Biochemist: A phenylalanine on a loop, beside a glycine-rich helix, marks this site on an anti-sigma factor antagonist from an Acidobacteriota bacterium.

The target is: MGADSPELGAGGMTLRVQTQVSGDVFILRCDGRIVFGDEGAVLRERAANMLSGTPKIVVNLDGVDYIDSGGLGLLVGLFVSAKNRGGELKLVSPKKRIKDVLRRTNLDKIFRVYGNDDEAVAAFRKEVA

The starting minibinder is: SEEELEEERARLRRRLRRLREYRRILKFAIKALIRLRREEEEERGDGGDSEEHRRQLERLIRRLIRQERAAKREIREVAEELEEVEEELEA

The two are predicted to dock like this:
């Protein structure tokens, strides 16, 4: 009786993704856990649909309590897909635990992080110059 | 026409810069995920969750490596096209 991971799976998915549009920027507001499985698949599908419209993506992590290696890999894959299309994926409001993971893995050198959605959206406008 | 060749050169140069940046990012991402895999194996130890996470992470790393290899090939192809256009402009 040593498993302490599964209590989150009893109710199904532990991630909710809300979408919002600001000009030509798509904002994905994530609440819960970004992990492989059904959670990652939902986020991947939502982001893939948005990338067909515009390669400018914001992922708001304010409500994210946990991310595993699968979730990080998903975010990286989405980032490189956006870059390939001439855009970028920007992160917003990661909590300390998430920031520490990004720093430990050197992913903080890839992702640009902002304090709120408006700052991330404004950064896209400044990058034209 | 010479004007058309100059426009093609500019387009190819821009595409080449984008592909090289994309590949550089892929190489960084692969290294970061490999490091994350090692750290999680050292931290979590044994168990069913560890095996599932390891398989998922390995599959992602392999996918990114395939993408990096494809980008490398496309860079070579675009660079060759650019060289041909530059030679035509020089003649």
């Amino acid at each position: 009786m040593g498993a302490d991971s599964p209590e989150l799976g009893a109710g199904g998915m532990t991630l909710r993704v809300q979408t919002q549009v600001s000009g030509d920027v798509f904002i994905l507001r994530c609440d819960g856990r970004i992990v492989f499985g059904d959670e990652g698949a939902v986020l991947r599908e939502r982001a893939a649909n948005m990338l067909s419209g515009t390669p400018k993506i914001v992922v708001n992590l304010d409500g994210v309590d946990y991310i595993d290696s699968g979730g990080l890999g998903l975010l990286v894959g989405l980032f490189v897909s956006a870059k390939n299309r001439g855009g970028e994926l920007k992160l917003v409001s990661p909590k300390k635990r998430i920031k520490d993971v990004l720093r430990r893995t050197n992913l903080d050198k890839i992702f640009r992080v902002y304090g709120n959605d408006d700052e991330a959206v404004a950064a896209f406008r400044k990058e034209v110059a | 026409s010479e004007e058309e060749l100059e426009e093609e050169r500019a387009r190819l140069r821009r595409r080449l810069r984008r592909l090289r940046e994309y590949r550089r990012i892929l190489k960084f991402a692969i290294k970061a995920l490999i490091r994350l895999r090692r750290e999680e194996e050292e931290e979590r130890g044994d168990g069913g969750d560890s095996e599932e996470h390891r398989r998922q992470l390995e599959r992602l790393i392999r996918r990114l490596i395939r993408q990096e290899r494809a980008a490398k090939r496309e860079i070579r192809e675009v660079a060759e096209e650019l060289e041909e256009v530059e030679e035509e402009l020089e003649a």

How do they meet?

Structural biologist: Binder helix 1 runs along the target's Leu72, Val80 and Ile110, while helix 2 reaches that phenylalanine, Phe36. All structures and outcomes here are computed, with no experiment behind them. Each trial makes swaps in the template, the best binder so far.

Biochemist: What do R18K and E21N do?

Structural biologist: Arg18 grazes the target's Asn84 and Gly86, and Glu21 forms a salt bridge with its Lys83. The pair is predicted to be neutral, so the template stays. Neither new residue holds a contact, suggesting that the bridge is dispensable.

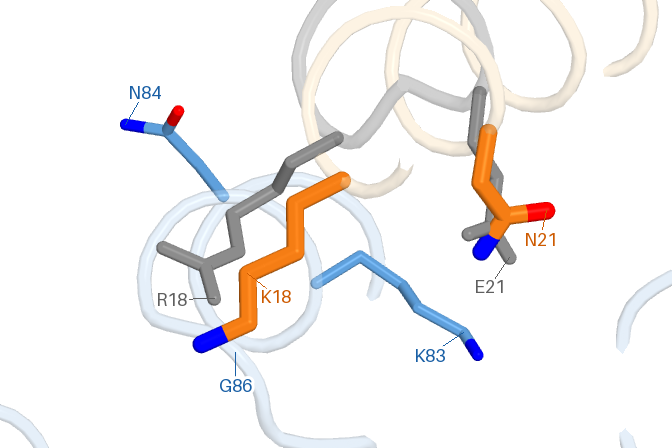
R18K and E21N near target Lys83, Asn84 and Gly86, with old side chains gray, new ones orange and target residues blue. Each close-up shows one of several predicted models, with close polar atoms joined by dashes; the description keeps to bonds found in a majority of the models.

Biochemist: And Y22R, H53Y and R63K?

Structural biologist: Tyr22 rests on the target's Val80 and Asn84, His53 brushes its Asp68, and Arg63 has no lasting partner. This variant ranks worse and cannot be placed reliably. Losing the ring over Val80 may contribute.

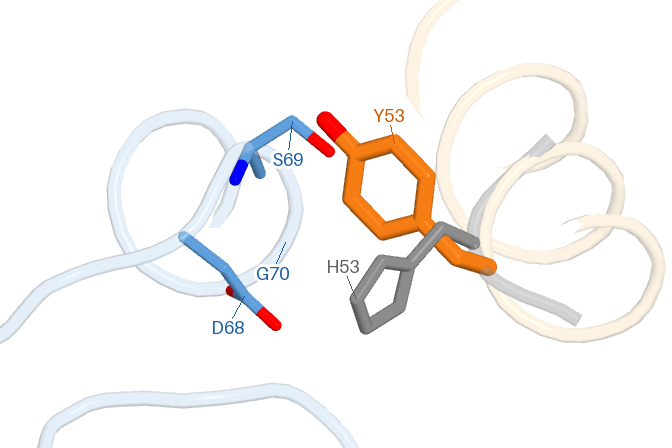
H53Y, overlaid on the earlier pose, near target Asp68, Ser69 and Gly70.

Biochemist: What about Y22T, A29Y and L60A?

Structural biologist: Besides Tyr22, these replace Ala29, just touching the target's Val76 and Ile110, and Leu60, lying on its Phe36, Gly70 and Gly73. The result is a poorer predicted binder with no dependable pose. Tyrosine may crowd position 29 while the smaller residues leave gaps.

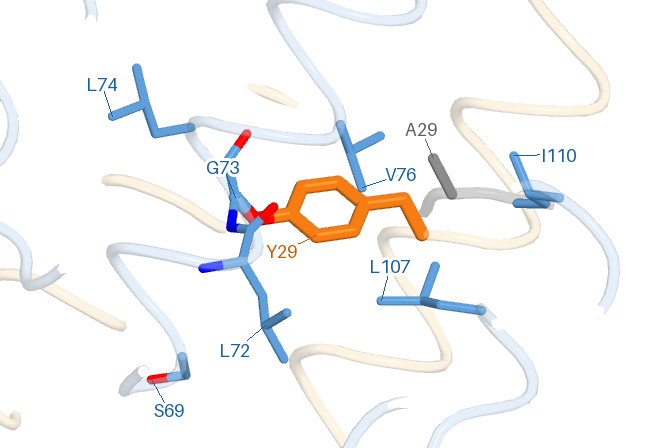
A29Y near target Leu72, Gly73, Val76 and Ile110.

Biochemist: How do D49H and L57F fare?

Structural biologist: Asp49 has no steady contact, and Leu57 sits on the target's Ser69. The variant ranks far better and becomes the template. His49 skims the target's Asp68, Phe57 stays on Ser69, and helix 1 gains packing against the target's Leu72, Thr105 and Ile110. The larger ring may seat the binder better, or removing an acid near Asp68 may ease repulsion.

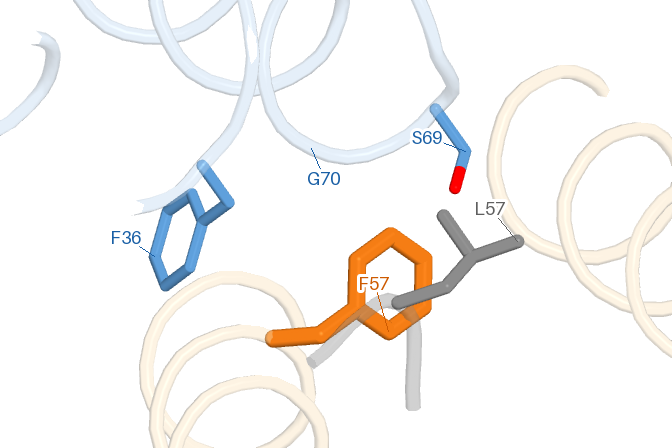
L57F beside target Phe36, Ser69 and Gly70.

Biochemist: What happens with E21S, A29R and L60M?

Structural biologist: In this template Glu21 only grazes the target's Lys83, Ala29 meets its Val76, and Leu60 covers its Gly73. The design comes out far behind in the prediction, its placement uncertain. I suspect arginine is too large and charged for alanine's nonpolar niche.

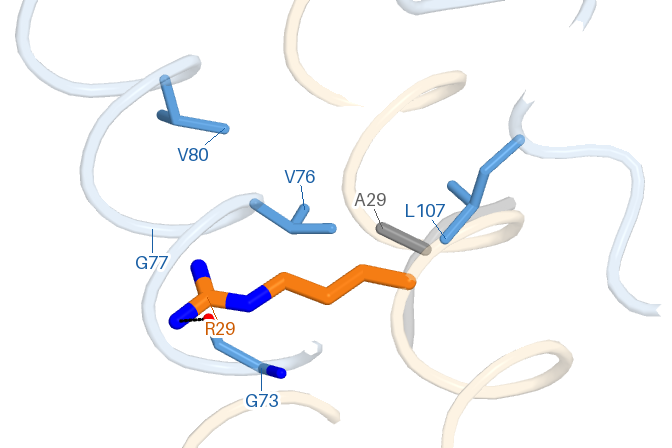
A29R near target Gly73, Val76 and Leu107.

Biochemist: And E21A, E40R and F57I?

Structural biologist: Along with Glu21, we lose Phe57 on the target's Ser69, and Glu40, which hydrogen-bonds to that serine despite the like charge of the target's Asp68. Binding is predicted to be far weaker, and no clear pose emerges. Any benefit from reversing the charge may be outweighed by losing the hydrogen bonding or the ring.

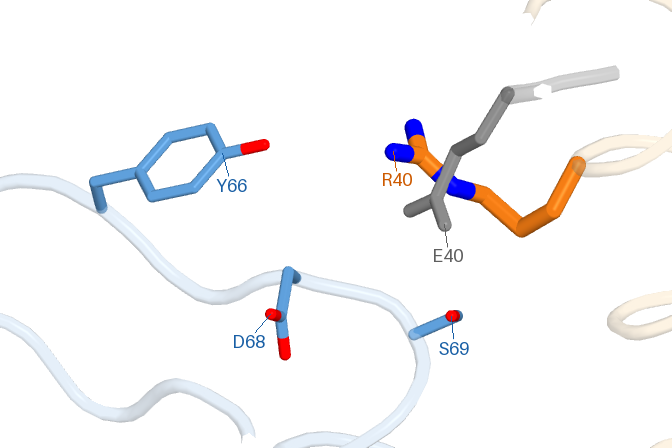
E40R near target Tyr66, Asp68 and Ser69.

Biochemist: What of R35K, E40Y and R63Y?

Structural biologist: Arg35 lightly touches the target's Arg104, Glu40 holds its Ser69, and Arg63 is unengaged. These rank far worse, without a trustworthy pose. Replacing Glu40 is the common thread with the previous trial, though neither isolates it.

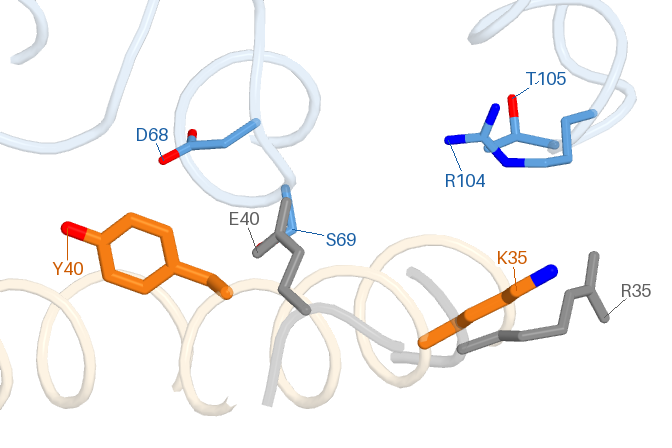
E40Y and R35K, overlaid on the earlier pose, near target Asp68, Ser69, Arg104 and Thr105.

Biochemist: Take L33F and L36M.

Structural biologist: Leu33 lies against the target's Leu72, Gly73 and Val76, and Leu36 against its Ser69, Leu72 and Thr105. Together the swaps are predicted to be deleterious. Both keep their partners, but binder Ala29 and Ala32 lose packing, and Glu39 loses its salt bridge to the target's Arg104. Perhaps a ring at 33 props the helix away.

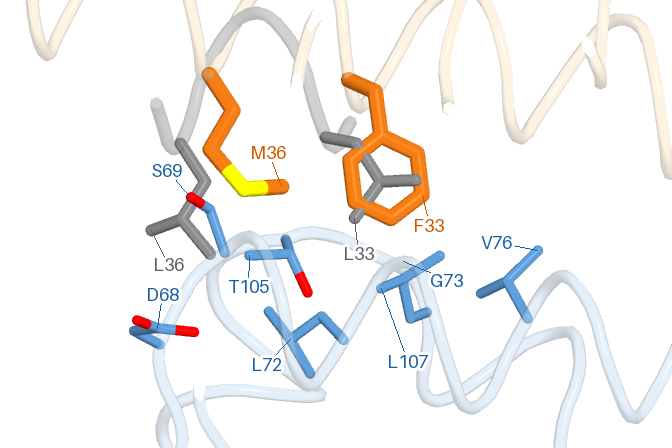
L33F and L36M against target Ser69, Leu72, Gly73, Val76 and Thr105.

Biochemist: How about I25W, L26I and H53I?

Structural biologist: Ile25 contacts the target's Phe79 and Ile110, Leu26 its Val80, and His53 its Phe36. The variant is a far poorer predicted binder, with no convincing placement. Tryptophan may be too broad here, though either isoleucine could also be responsible.

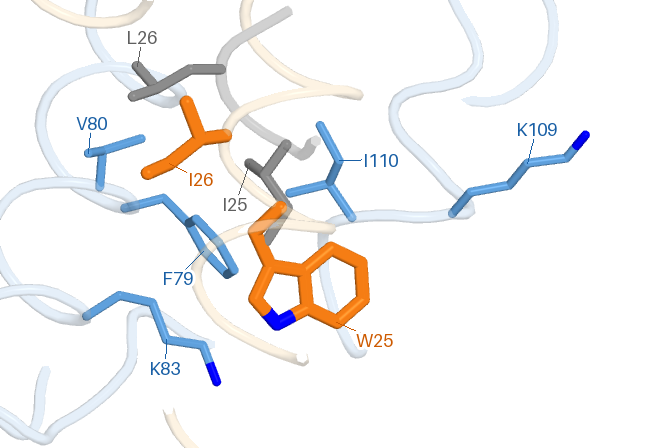
I25W and L26I near target Phe79, Val80 and Ile110.

Biochemist: And I25F with R35T and Q56I?

Structural biologist: Ile25 and Arg35 sit as before, and Gln56 leans on the target's Phe36. This set ranks worse. Phe25 additionally reaches the target's Val76 and Phe111, but Thr35 holds nothing, Ile56 scarcely meets Phe36, and binder Leu26 and Phe57 lose their packing. Local gains seem to cost fit elsewhere.

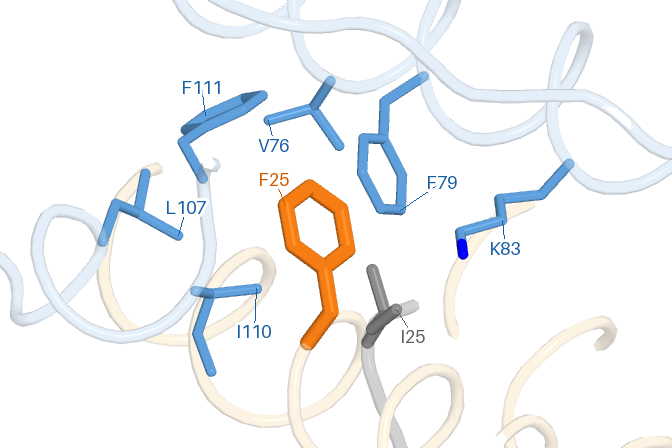
I25F among target Val76, Phe79, Ile110 and Phe111.

Biochemist: What follows from I34E, H53K and Q56F?

Structural biologist: Ile34 has no stable target contact, while His53 and Gln56 both touch the target's Phe36. The design is predicted to bind more tightly and becomes the template. The pose shifts, shedding some helix 1 contacts. Glu34 remains free, Lys53 keeps Phe36 and adds a salt bridge to the target's Asp68, and Phe56 spreads over its Phe36, Gly73 and Leu74. Glycine leaves room for a flat ring, so shape and charge pairing may both help.

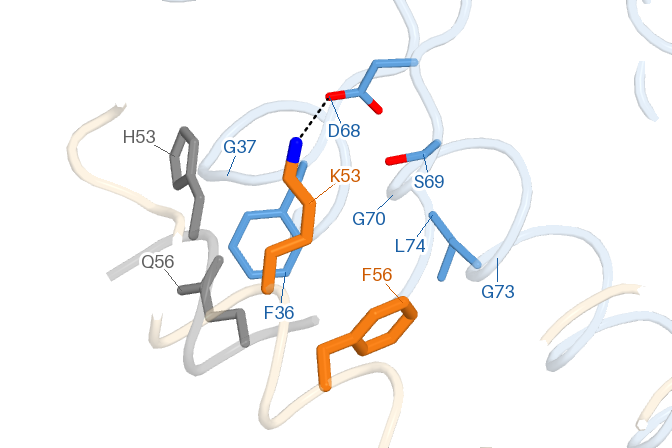
Q56F and H53K with target Phe36, Asp68, Gly73 and Leu74.

Biochemist: Where do I25S and L64H leave us?

Structural biologist: Ile25 now rests on the target's Phe79 and Lys83, and Leu64 on its Val80. The ranking is about level, and the template stays. Ser25 still touches Phe79 and His64 still touches Val80, so isoleucine's bulk appears unnecessary here.

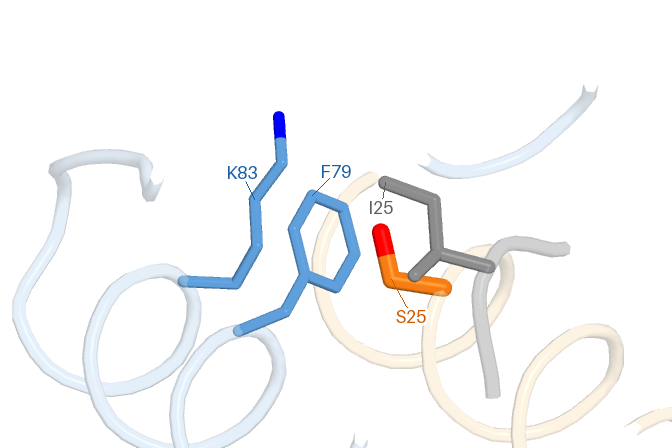
I25S beside target Phe79 and Lys83.

Biochemist: What do E21Q and L33E bring?

Structural biologist: Glu21 pairs with the target's Lys83 in this pose, and Leu33 covers its Gly73 and Val76. The variant falls far behind in the prediction. Gln21 loses the bridge, and Glu33 occupies leucine's place. Since losing that bridge was tolerated earlier, the likelier cost is an acid pressed against a nonpolar surface.

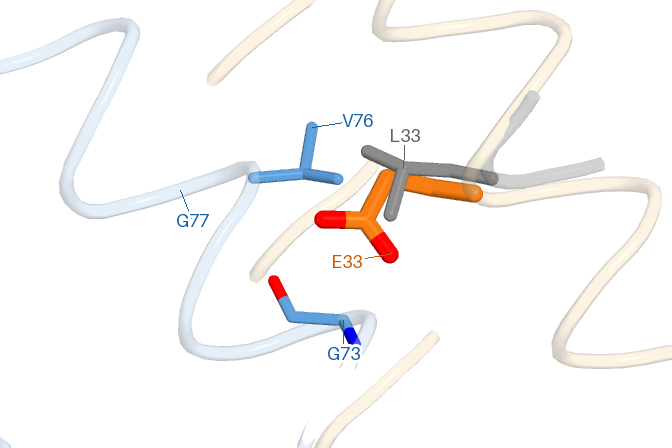
L33E facing target Gly73, Val76 and Gly77.

Biochemist: And R23Y, F28I and R69K?

Structural biologist: Neither arginine engages the target, while Phe28 lies on its Lys109 and Ile110. This ranks better and is carried forward as the template. Tyr23 and Lys69 remain unengaged, and Ile28 keeps Ile110. Binder Ile25 regains Ile110, and Glu39 bridges to the target's Arg104 again. A smaller residue at 28 may let the helix settle, but it cannot be credited alone.

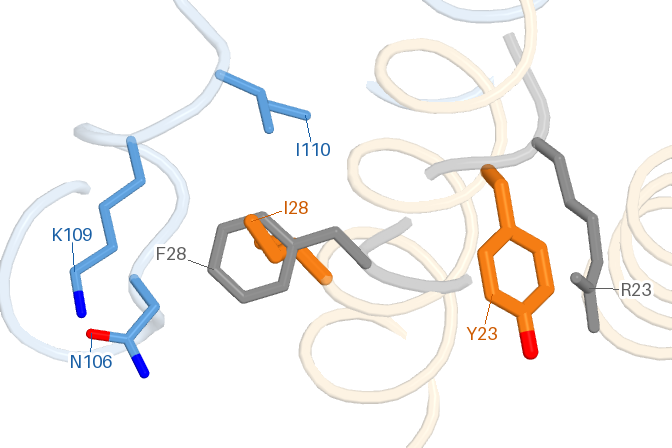
F28I and R23Y, shown with target Asn106, Lys109 and Ile110.

Biochemist: What about I25R and L36F?

Structural biologist: Ile25 touches the target's Phe79, Lys83 and Ile110, and Leu36 its Ser69 and Leu72. The pair comes out ahead in the prediction, giving a new template. Arg25 lies along Phe79 and Ile110, hydrogen-bonds to the Ile110 backbone and forms a salt bridge with the target's Glu88, despite its positive Lys83 and Arg112 nearby. The binder's new Phe36 extends to the target's Thr105 and Leu107. Arginine's nonpolar stem and charged tip plausibly suit this mixed patch, while the ring fills more space.

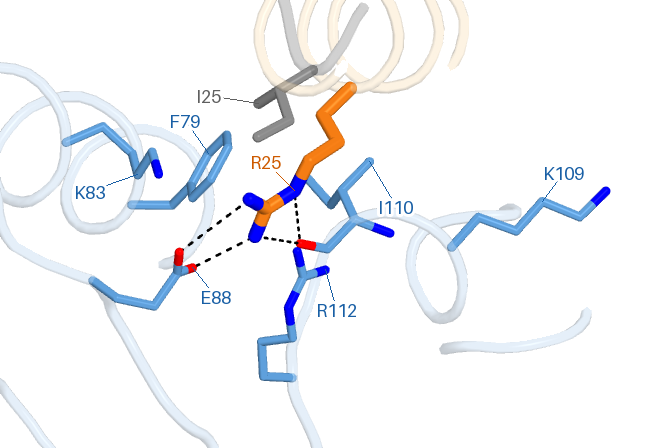
I25R among target Phe79, Lys83, Glu88, Ile110 and Arg112.

Biochemist: How do L26F, A29R and K53H compare?

Structural biologist: Leu26 grazes the target's Val80, and Ala29 its Val76, Leu107 and Ile110. Lys53 contacts the target's Phe36, Asp68 and Ser69. Predicted binding is far weaker. Phe26 rests on Val80, but Arg29 merely skims the target's Thr105 and Asn106. His53 hydrogen-bonds to the target's Ser69 and Gly70 but lacks the Asp68 bridge. Crowding at 29 and the missing charge pair are both plausible causes.

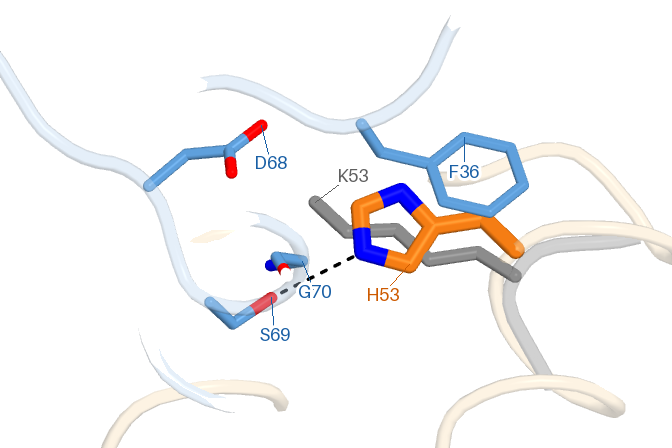
K53H near target Phe36, Asp68, Ser69 and Gly70.

Biochemist: And Y22L, F36L and Q67L?

Structural biologist: Tyr22 lies on the target's Phe79 and Lys83, and binder Phe36 spans the target's Ser69, Leu72, Thr105 and Leu107. Gln67 touches the target's Val80 and hydrogen-bonds to its Asn84. The swaps make a poorer predicted binder. Leu22 retains only Lys83, Leu36 only Leu72, and Leu67 makes glancing contacts. Leucine probably covers less than the rings, and its side chain cannot hydrogen-bond.

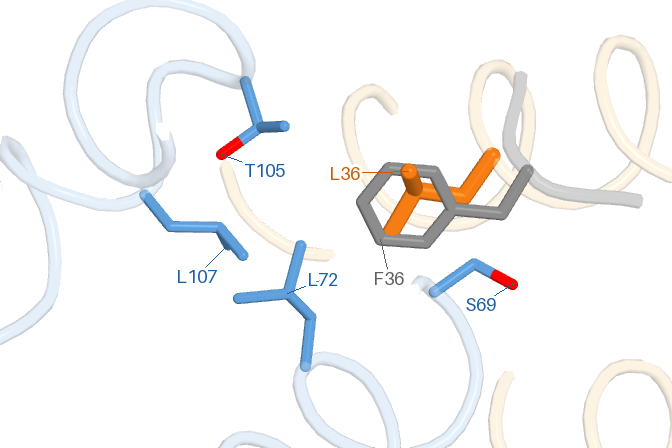
F36L against target Ser69, Leu72, Thr105 and Leu107.

Biochemist: What do R18N and L64H give?

Structural biologist: Arg18 brushes the target's Ala129, and Leu64 sits on its Val80. This ranks far worse. Asn18 holds no contact and His64 keeps Val80, while binder Tyr22 leaves the target's Phe79 and Arg63 loses its Gly77 and Val80. L64H was tolerated with I25S on an earlier template, and the contacts don't clearly explain so large a drop.

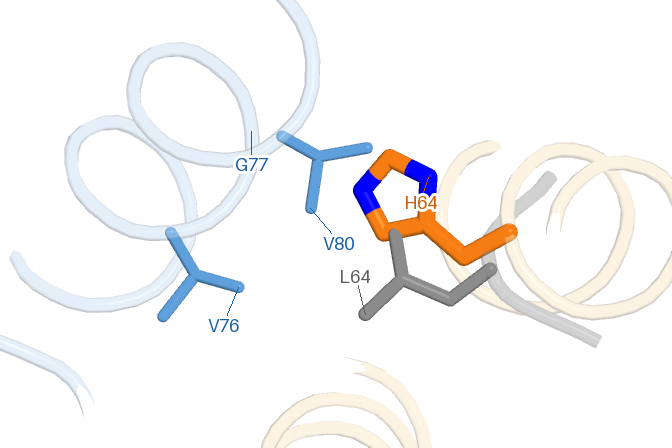
L64H near target Val76, Gly77 and Val80.

Biochemist: And R25S with F57L?

Structural biologist: Arg25 engages the target's Phe79, Glu88 and Ile110, and Phe57 its Ser69. The combination is predicted to be deleterious. Ser25 still touches Phe79 and Ile110 but loses the salt bridge and backbone hydrogen bond, while Leu57 stays on Ser69. Serine earlier seemed to match isoleucine, so arginine's polar reach may be the difference, though losing the ring at 57 could also matter.

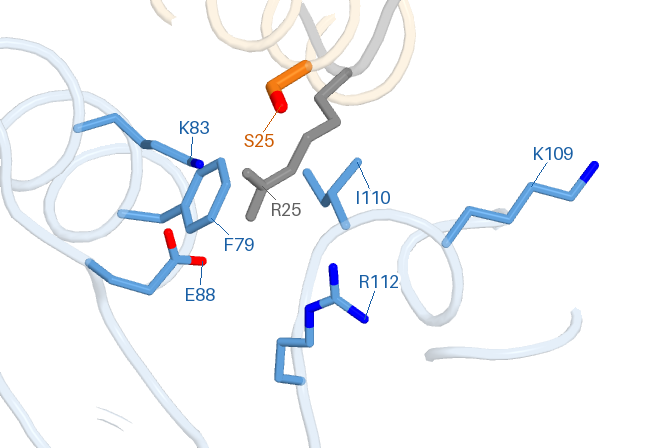
R25S among target Phe79, Glu88, Ile110 and Arg112.

Biochemist: Which design is best overall?

Structural biologist: The template completed by I25R and L36F, which also carries R23Y, F28I, I34E, D49H, H53K, Q56F, L57F and R69K. It ranks far better than the start, with a confidently predicted interface.

Its sequence is: SEEELEEERARLRRRLRRLREYYRRLKIAIKALERFRREEEEERGDGGHSEEKRRFFERLIRRLIRQEKAAKREIREVAEELEEVEEELEA

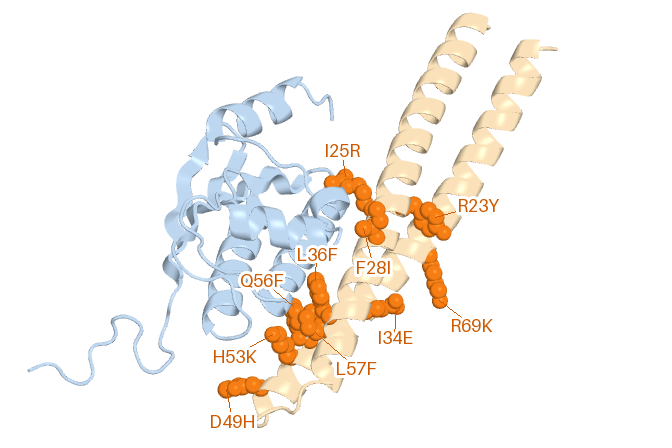
The final complex, with the target pale blue, the binder pale orange and side chains that differ from the start as orange spheres.

Biochemist: So what does this target want?

Structural biologist: The predictions favor phenylalanines at binder positions 36, 56 and 57, around the target's Ser69 to Leu74, with 56 also meeting the target's Phe36. They favor long basic residues that reach target acids: Lys53 for Asp68 and Arg25 for Glu88. Binder Tyr22 covers the target's Phe79, Ile28 its Ile110 and Leu60 its Gly73, while Arg63, Leu64 and Gln67 surround its Val80, with hydrogen bonds alongside.

They disfavor large residues at 29, an acid or ring at 33, bulky aromatics at 25 and, tentatively, replacing Glu40. Because the swaps came in groups, each single preference remains an inference.